Nanobody design against immunity protein Imm1

The target is immunity protein Imm1 from Bacillota, possibly a single domain of it: MFINDLNCCHEYSDYEEYEQQIRQILYAGQDNEIHLYHEESTDDPCTLSILVKGRQAVVNYFSEDNEEIFASIGDLGREDDFRWQIGGNDYSVAGYQILSIEKALQCASAFFHTQEKPSCIEWEEL

The starting nanobody, numbered sequentially along its chain: QVQLVETGGGLVQAGGSLRLSCVASGGLSGINYVGWFRQAPGKERDFVAGIFLKSGRTYYQDSVKGRFTISRDNAKNTVYLQMNSLKPEDTAVYYCKANGRFGSDYFNFYRVWGRGTLVTVSS

Co-folded model of the target and the binder:
């Protein structure tokens, strides 16, 4: 499993090392953009992407070749929306897409084991 | 530009029913999500029900689950809220909200609110 964030890209085959690295990134208190994927065998592998802003996150799942794109569903009672500036990019974020970093960690954990769209949250197909 | 207009509000006795409509003047194309919210006097605006237009999946606040049904009619560019077994605590101004994207670019989304429709439930 590759972890590619704003600082570096490393491959982890051991789950405990992977989990520890994701936890460190998510809890660092720094804004980040994280891409998780198993293989570099294609240009567009199945990818779990995590935007981190403070203690909040938005998670996206990209199927192989970007055939399907999904966004996290968090609290549908959130009516506010945001523009997040992360790594020199602007992201439009609906408040209902926002998860806790704890929930984002659960998604990253599930993705390591299954290599599929995590089932621990609800998803909106884009 | 998309505009939302709510209709179907009014005065109804407890136990009665109303059907709210949210009409999208630019059509439902490009809209990802429509939510119904309500605001009672002196209260914050609260989520009631939502529908994701691509999947058709629906979500409900616990207090309305089983009494309210959200649905859509793409031909009429309308999202509905069927409200059954109405209670005095359902009295509020009801708003629809839409989130959507310009074309296929998910980075350039828009949000629009309707003006609201008043529902009064008398005992």
């Amino acid at each position: 499993m590759f972890i590619n964030d704003l600082n570096c890209c490393h491959e982890y085959s051991d789950y405990e090392e992977y989990e520890q690295q994701i936890r460190q990134i998510l809890y660092a208190g720094q804004d980040n953009e994280i891409h998780l994927y198993h293989e570099e065998s294609t240009d567009d592998p199945c990818t779990l992407s995590i935007l981190v802003k403070g203690r909040q996150a938005v998670v996206n799942y990209f199927s192989e070749d970007n055939e399907e794109i999904f966004a996290s569903i968090g609290d549908l009672g959130r009516e506010d929306d945001f523009r997040w500036q992360i790594g020199g990019n602007d992201y439009s974020v609906a408040g209902y897409q926002i998860l806790s970093i704890e929930k984002a960690l659960q998604c990253a954990s599930a993705f390591f084991h299954t290599q599929e769209k995590p089932s621990c949250i609800e998803w909106e197909e884009l | 530009q998309v505009q939302l207009v709510e209709t179907g509000g009014g005065l109804v006795q407890a136990g009665g029913s109303l059907r709210l409509s949210c009409v999208a003047s630019g059509g439902l194309s490009g809209i990802n999500y429509v939510g119904w919210f309500r605001q009672a006097p002196g209260k914050e605006r609260d989520f009631v029900a939502g529908i994701f237009l691509k999947s058709g999946r629906t979500y409900y606040q616990d207090s309305v689950k089983g009494r309210f049904t959200i649905s859509r009619d793409n031909a009429k560019n309308t999202v509905y809220l069927q409200m059954n077994s109405l209670k005095p605590e359902d009295t509020a101004v009801y708003y629809c909200k839409a989130n959507g994207r310009f074309g296929s670019d998910y980075f350039n989304f828009y949000r629009v609110w309707g003006r609201g429709t008043l529902v009064t439930v008398s005992s």

All structures and binding effects here come from computation, and none from experiment.

1. Q: What does Y33R+Y59Q, in CDR1 and CDR2, do to the starting template?
A: It is predicted to be very harmful, and the template stays. Binder Tyr33 originally rests against target Leu76 and Tyr96, while binder Tyr59 touches Leu76 and hydrogen-bonds to Glu122. The mutant cannot be placed reliably on the target. Flexible polar chains probably cover Leu76 less well than rings do, but neither replacement can be blamed alone.

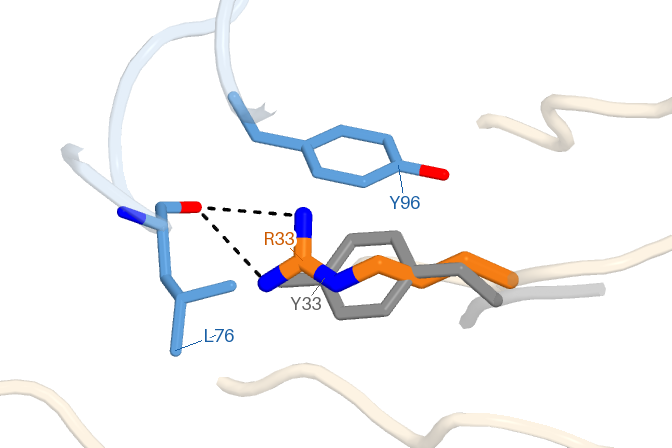
Y33R beside target Leu76 and Tyr96, with the old side chain gray, the new one orange and target residues blue. The close-ups each come from a single predicted structure, whose polar contacts are dashed; some don't hold up in repeat predictions, and the text doesn't count them.

2. Q: How does R111S in CDR3 fare?
A: The predicted effect is positive, and this mutant becomes the template. Arg111 lies against target Asp81 in a salt bridge; serine offers a hydrogen bond instead. Binder Asn99 also gains a bond to Asp81, though binder Lys54 loses its salt bridge to Glu125. A small hydroxyl side chain may serve this carboxylate while leaving room for neighbors.

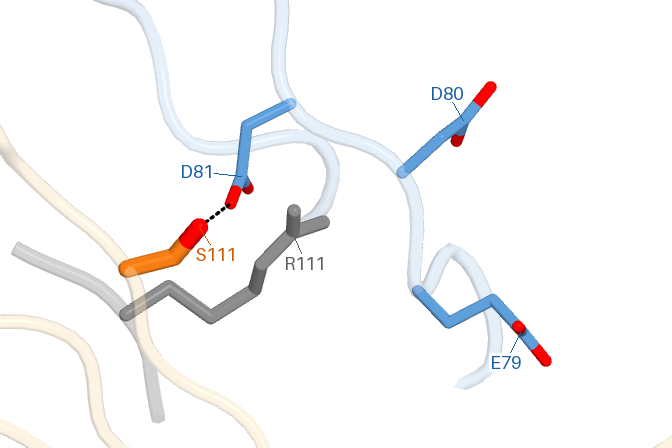
R111S with target Glu79, Asp80 and Asp81.

3. Q: What happens with Y33N in CDR1?
A: It is predicted to be harmful and is dropped. Asn33 hydrogen-bonds to target Tyr96 and Glu124 but gives up the ring's packing against Leu76 and Tyr96. Binder Phe52 also loses touch with Tyr96. The new polar bonds apparently do not repay the lost nonpolar contact.

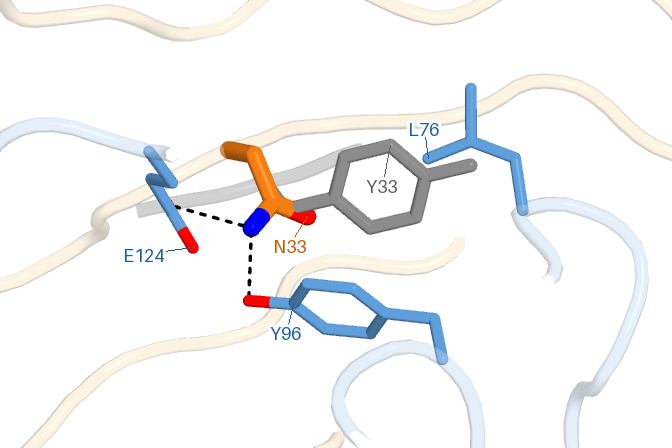
Y33N with target Leu76, Tyr96 and Glu124.

4. Q: What is the effect of F52N in CDR2?
A: The predicted effect is strongly negative, so the template is unchanged. Phe52 nestles among target Ile73, Leu76, Tyr96 and Glu124. With asparagine, no dependable binding arrangement emerges. A short amide probably cannot fill this largely hydrophobic site.

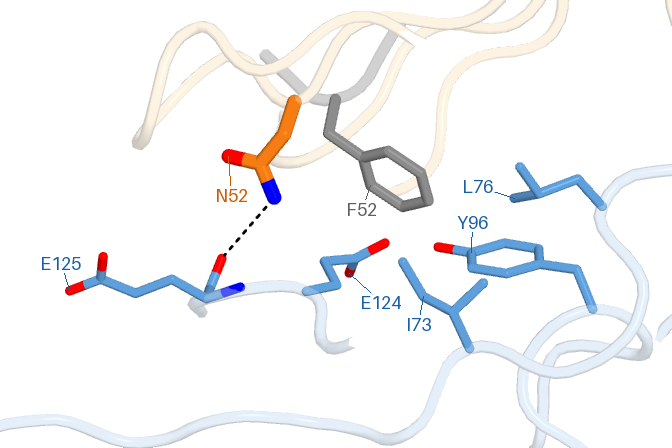
F52N with target Ile73, Leu76, Tyr96, Glu124 and Glu125.

5. Q: How does N32R+Y33F+F109S, spanning CDR1 and CDR3, compare with the template?
A: It is predicted to be very helpful, and all three replacements carry forward. Asn32 only grazes target Glu124, whereas Arg32 forms a salt bridge with it and hydrogen-bonds to Tyr96 and Gln97. Phe33 keeps the contacts with Leu76 and Tyr96, so these need no hydroxyl. Ser109 gives up phenylalanine's contact with Gln97 but still bonds to the Ser92 backbone. Arginine's reach and charge plausibly contribute, though this mutant cannot apportion the credit.

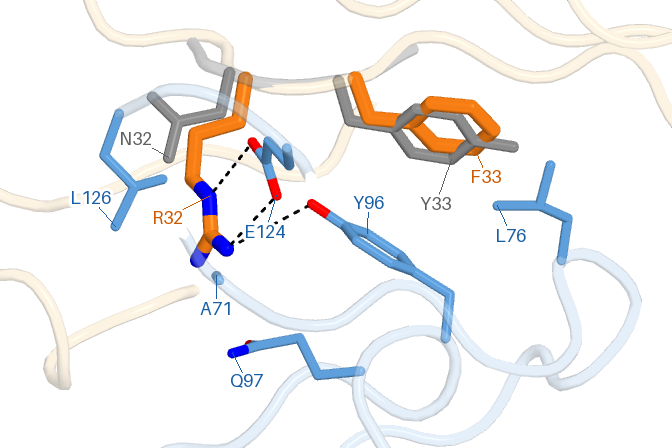
N32R and Y33F with target Ala71, Leu76, Tyr96, Gln97, Glu124 and Leu126.

6. Q: What follows from F33L+S111G, in CDR1 and CDR3?
A: The mutant is predicted to be very harmful and is set aside. Leu33 still meets target Tyr96 but no longer reaches Leu76. Gly111, lacking serine's hydroxyl, loses the hydrogen bond to Asp81. Binder Arg32 also stops bonding to Tyr96. Either replacement, or both, could account for the decline.

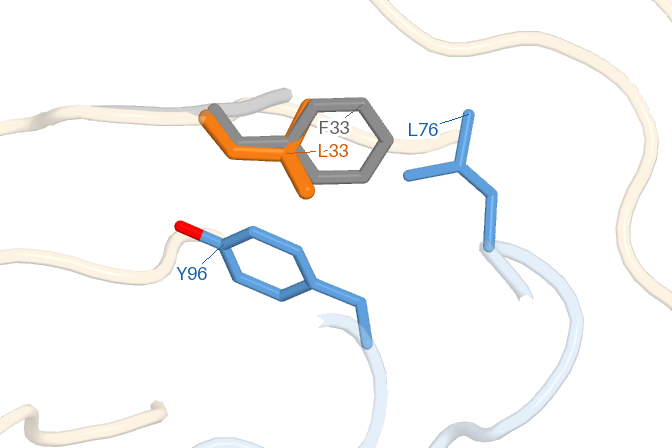
F33L with target Leu76 and Tyr96.

7. Q: What does Y106I+N108S do in CDR3?
A: Its predicted effect is positive, making it the new template. Ile106 touches target Ile69 and Leu126 just as tyrosine does, and Ser108, like asparagine, hardly meets Ser92. Nearby, binder Phe107 trades Tyr91 and a backbone bond to Ser92 for Ile69. Binder Tyr59 gains Ile73, and Lys97 loses its salt bridge to Asp81. The replaced residues' own contacts do not explain the gain; the loop may simply settle better.

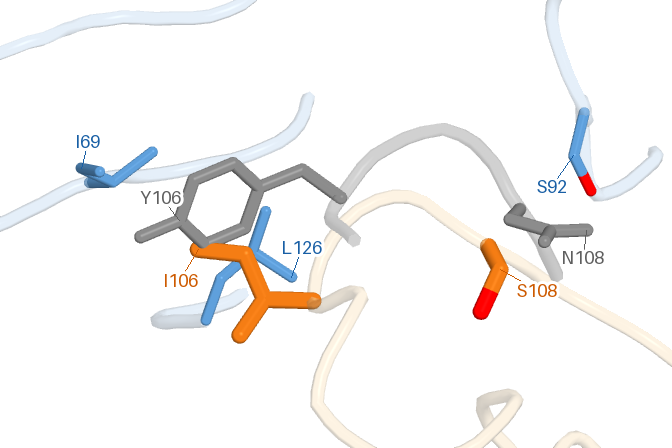
Y106I and N108S with target Ile69, Ser92 and Leu126.

8. Q: How does R57K+F107I+Y110R, across CDR2 and CDR3, perform?
A: It is predicted to be harmful, and the template stands. Lys57 keeps arginine's charge but not its salt bridge to target Glu122. Ile107 leaves the hydrophobic group of Phe62, Ile69 and Leu126 that phenylalanine covers, instead touching Asn60 and bonding to Gln97 through its backbone. Position 110 remains marginal to the interface. The losses at 57 and 107 are both plausible causes.

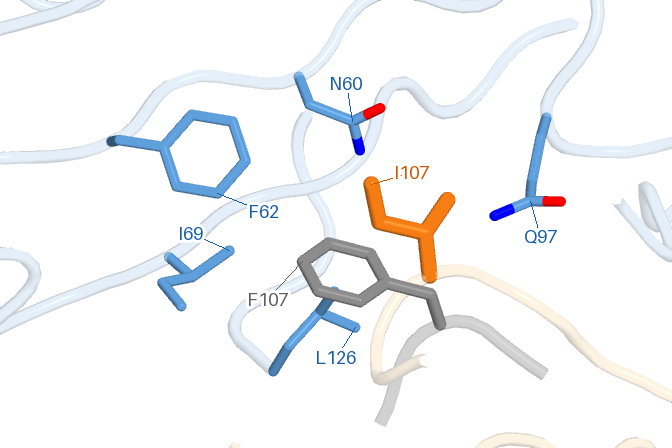
F107I with target Asn60, Phe62, Ile69, Gln97 and Leu126.

9. Q: What comes of S108Q+S111Y in CDR3?
A: The predicted effect is strongly negative, and neither replacement is kept. Gln108 reaches the backbone of target Asp90 with a hydrogen bond that serine lacks. Tyr111 leans on Asp81, but the two bonds that Ser111 makes to it, through backbone and side chain, disappear. A ring may be a poor substitute for those bonds, although Gln108 could share the blame.

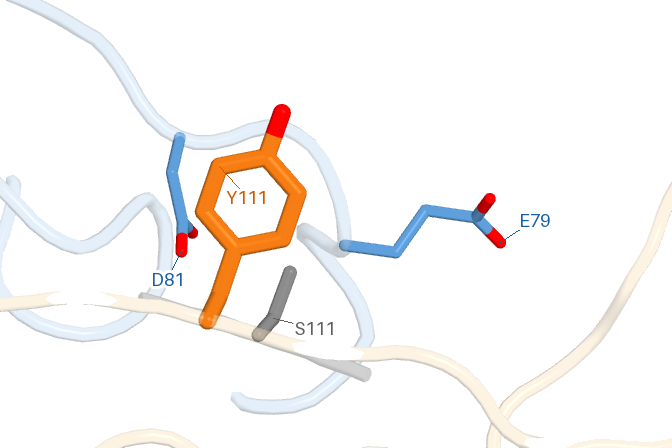
S111Y with target Glu79 and Asp81.

10. Q: What does R32L in CDR1 do?
A: This replacement is predicted to be harmful and is not adopted. Arg32 forms a salt bridge with target Glu124 and a hydrogen bond with Tyr96. Leucine can make neither and only brushes these residues and Leu126. As the sole replacement, it shows that arginine outperforms leucine here, probably because a long, positive chain suits the acidic partner.

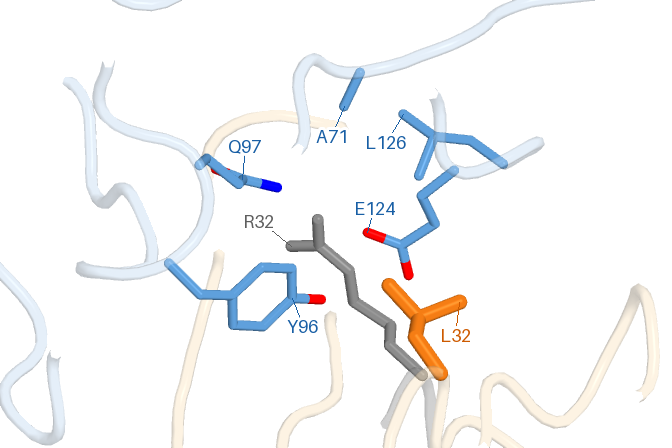
R32L with target Ala71, Tyr96, Gln97, Glu124 and Leu126.

11. Q: How does F52W+S109A, in CDR2 and CDR3, turn out?
A: It is predicted to be very harmful, leaving the template in place. Trp52 touches the same target residues as phenylalanine: Ile73, Leu76, Tyr96 and Glu124. Ala109 keeps a backbone bond to Ser92 and contact with Ala94, and adds Val93. These contacts do not explain so large a drop. Binder Arg32 and Phe33 both lose contacts with Tyr96, however, so the larger ring may crowd its neighbors.

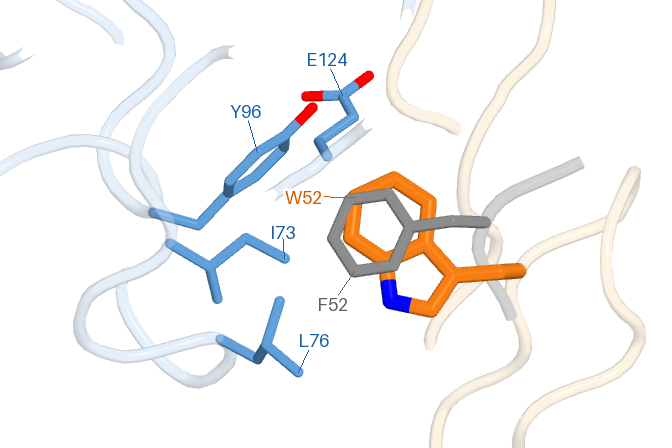
F52W with target Ile73, Leu76, Tyr96 and Glu124.

12. Q: What is the result of Y59F+F107V, in CDR2 and CDR3?
A: The predicted effect is negative, and the mutant is discarded. Phe59 holds on to target Ile73 and Leu76 but, without the hydroxyl, loses Glu122. Val107 retains only Leu126, letting go of Phe62 and Ile69. Each replacement removes contacts, so their costs cannot be separated.

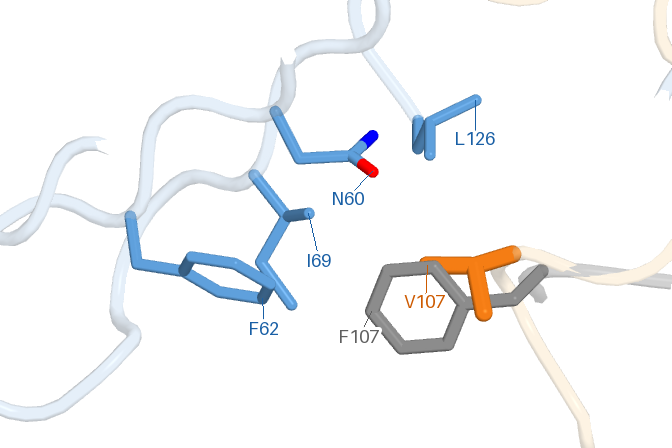
F107V with target Asn60, Phe62, Ile69 and Leu126.

13. Q: How does R57S+S109M+S111K, in CDR2 and CDR3, measure up?
A: It is predicted to be harmful, so the template remains. Ser57 forfeits the salt bridge to target Glu122 and finds no lasting partner. Met109 keeps a backbone bond to Ser92 and exchanges Ala94 for packing against Ser92, Val93 and Tyr96. Lys111 forms a salt bridge with Asp80 and touches Asp81, but loses serine's bonds to it. The added contacts seem not to offset the missing ones.

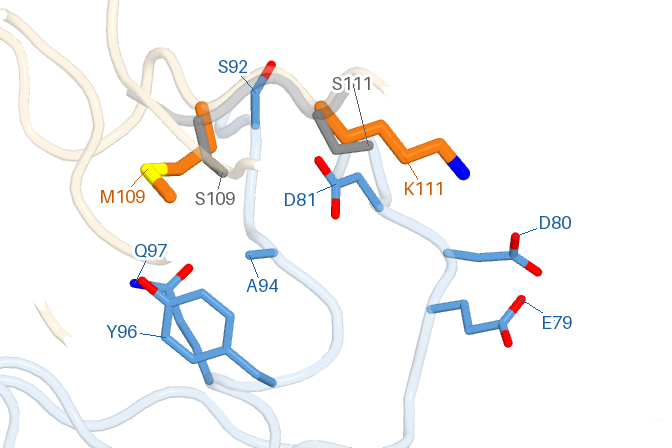
S109M and S111K with target Glu79, Asp80, Asp81, Ser92, Ala94, Tyr96 and Gln97.

14. Q: What does I106V+S109D in CDR3 bring?
A: A negative effect is predicted, and both replacements are dropped. The shorter Val106 keeps target Leu126 but loses Ile69. Asp109 stays against Ala94 without the backbone bond to Ser92. Binder Phe107 shifts from Phe62 and Ile69 toward Leu51 and Tyr91. Reduced hydrophobic reach, or a negative charge facing an acidic target, could be responsible.

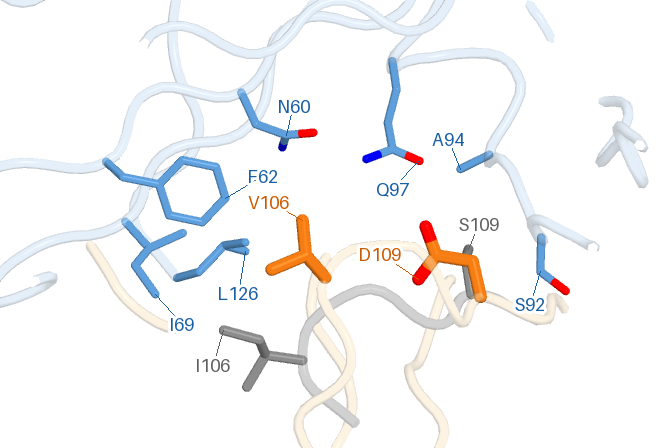
I106V and S109D with target Asn60, Phe62, Ile69, Ser92, Ala94, Gln97 and Leu126.

15. Q: What happens with S111W in CDR3?
A: It is predicted to be very harmful and is not carried forward. Trp111 spreads over target Glu79, Asp80, Asp81 and Tyr96 and bonds to the Glu79 backbone, but loses serine's hydrogen bonds to Asp81. Binder Phe107 also leaves Phe62, Ile69 and Leu126. The bulky ring probably displaces the loop, so touching more residues at one position need not help.

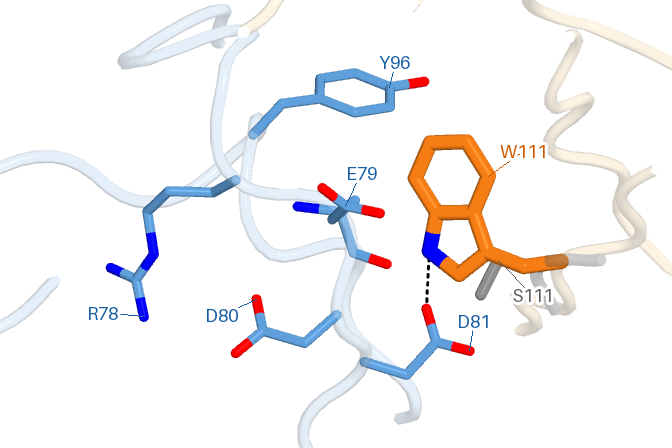
S111W with target Arg78, Glu79, Asp80, Asp81 and Tyr96.

The best design overall is mutant 7, which carries N32R+Y33F+Y106I+N108S+F109S+R111S and is predicted to bind far better than the starting nanobody: QVQLVETGGGLVQAGGSLRLSCVASGGLSGIRFVGWFRQAPGKERDFVAGIFLKSGRTYYQDSVKGRFTISRDNAKNTVYLQMNSLKPEDTAVYYCKANGRFGSDIFSSYSVWGRGTLVTVSS

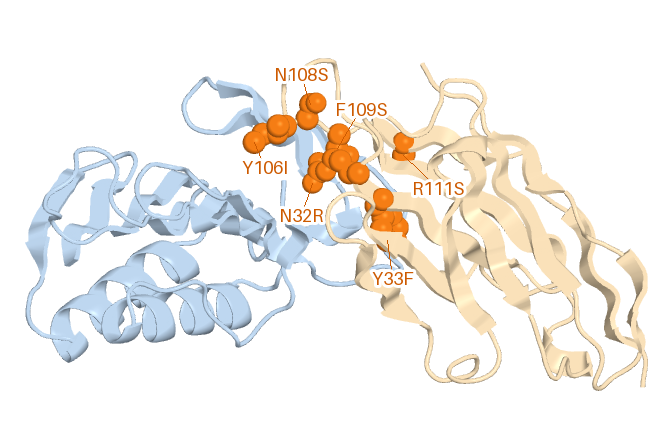
The whole final complex, with the target pale blue, the binder pale orange and side chains that differ from the start as orange spheres.

For this target, the predictions favor aromatic rings over the patch formed by Ile73, Leu76 and Tyr96: phenylalanine at binder positions 33 and 52, and tyrosine at 59, whose hydroxyl also reaches Glu122. A second hydrophobic patch, target Phe62, Ile69 and Leu126, appears to suit binder Ile106 and Phe107, though these positions are only tested alongside others.

The acidic residues around these patches take polar partners. Binder Arg32 pairs with target Glu124 and Arg57 with Glu122, while Asp81 is best served by a small serine at 111. Binder Ser109 holds the Ser92 strand through a backbone bond. Untested but present in the modelled interface are binder Phe37, Arg45, Phe47, Lys97 and Trp113 along the target loop from Leu76 to Glu79, Lys54 at the target's C-terminus, and Asn99 at Asp81 and Tyr96.

The predictions most clearly argue against asparagine at 33 or 52, leucine at 32 and tryptophan at 111. With less certainty, since these come from combined replacements, they also disfavor tryptophan at 52, leucine or arginine at 33, smaller side chains at 106 and 107, aspartate at 109, glycine or tyrosine at 111, and giving up Arg57 or Tyr59.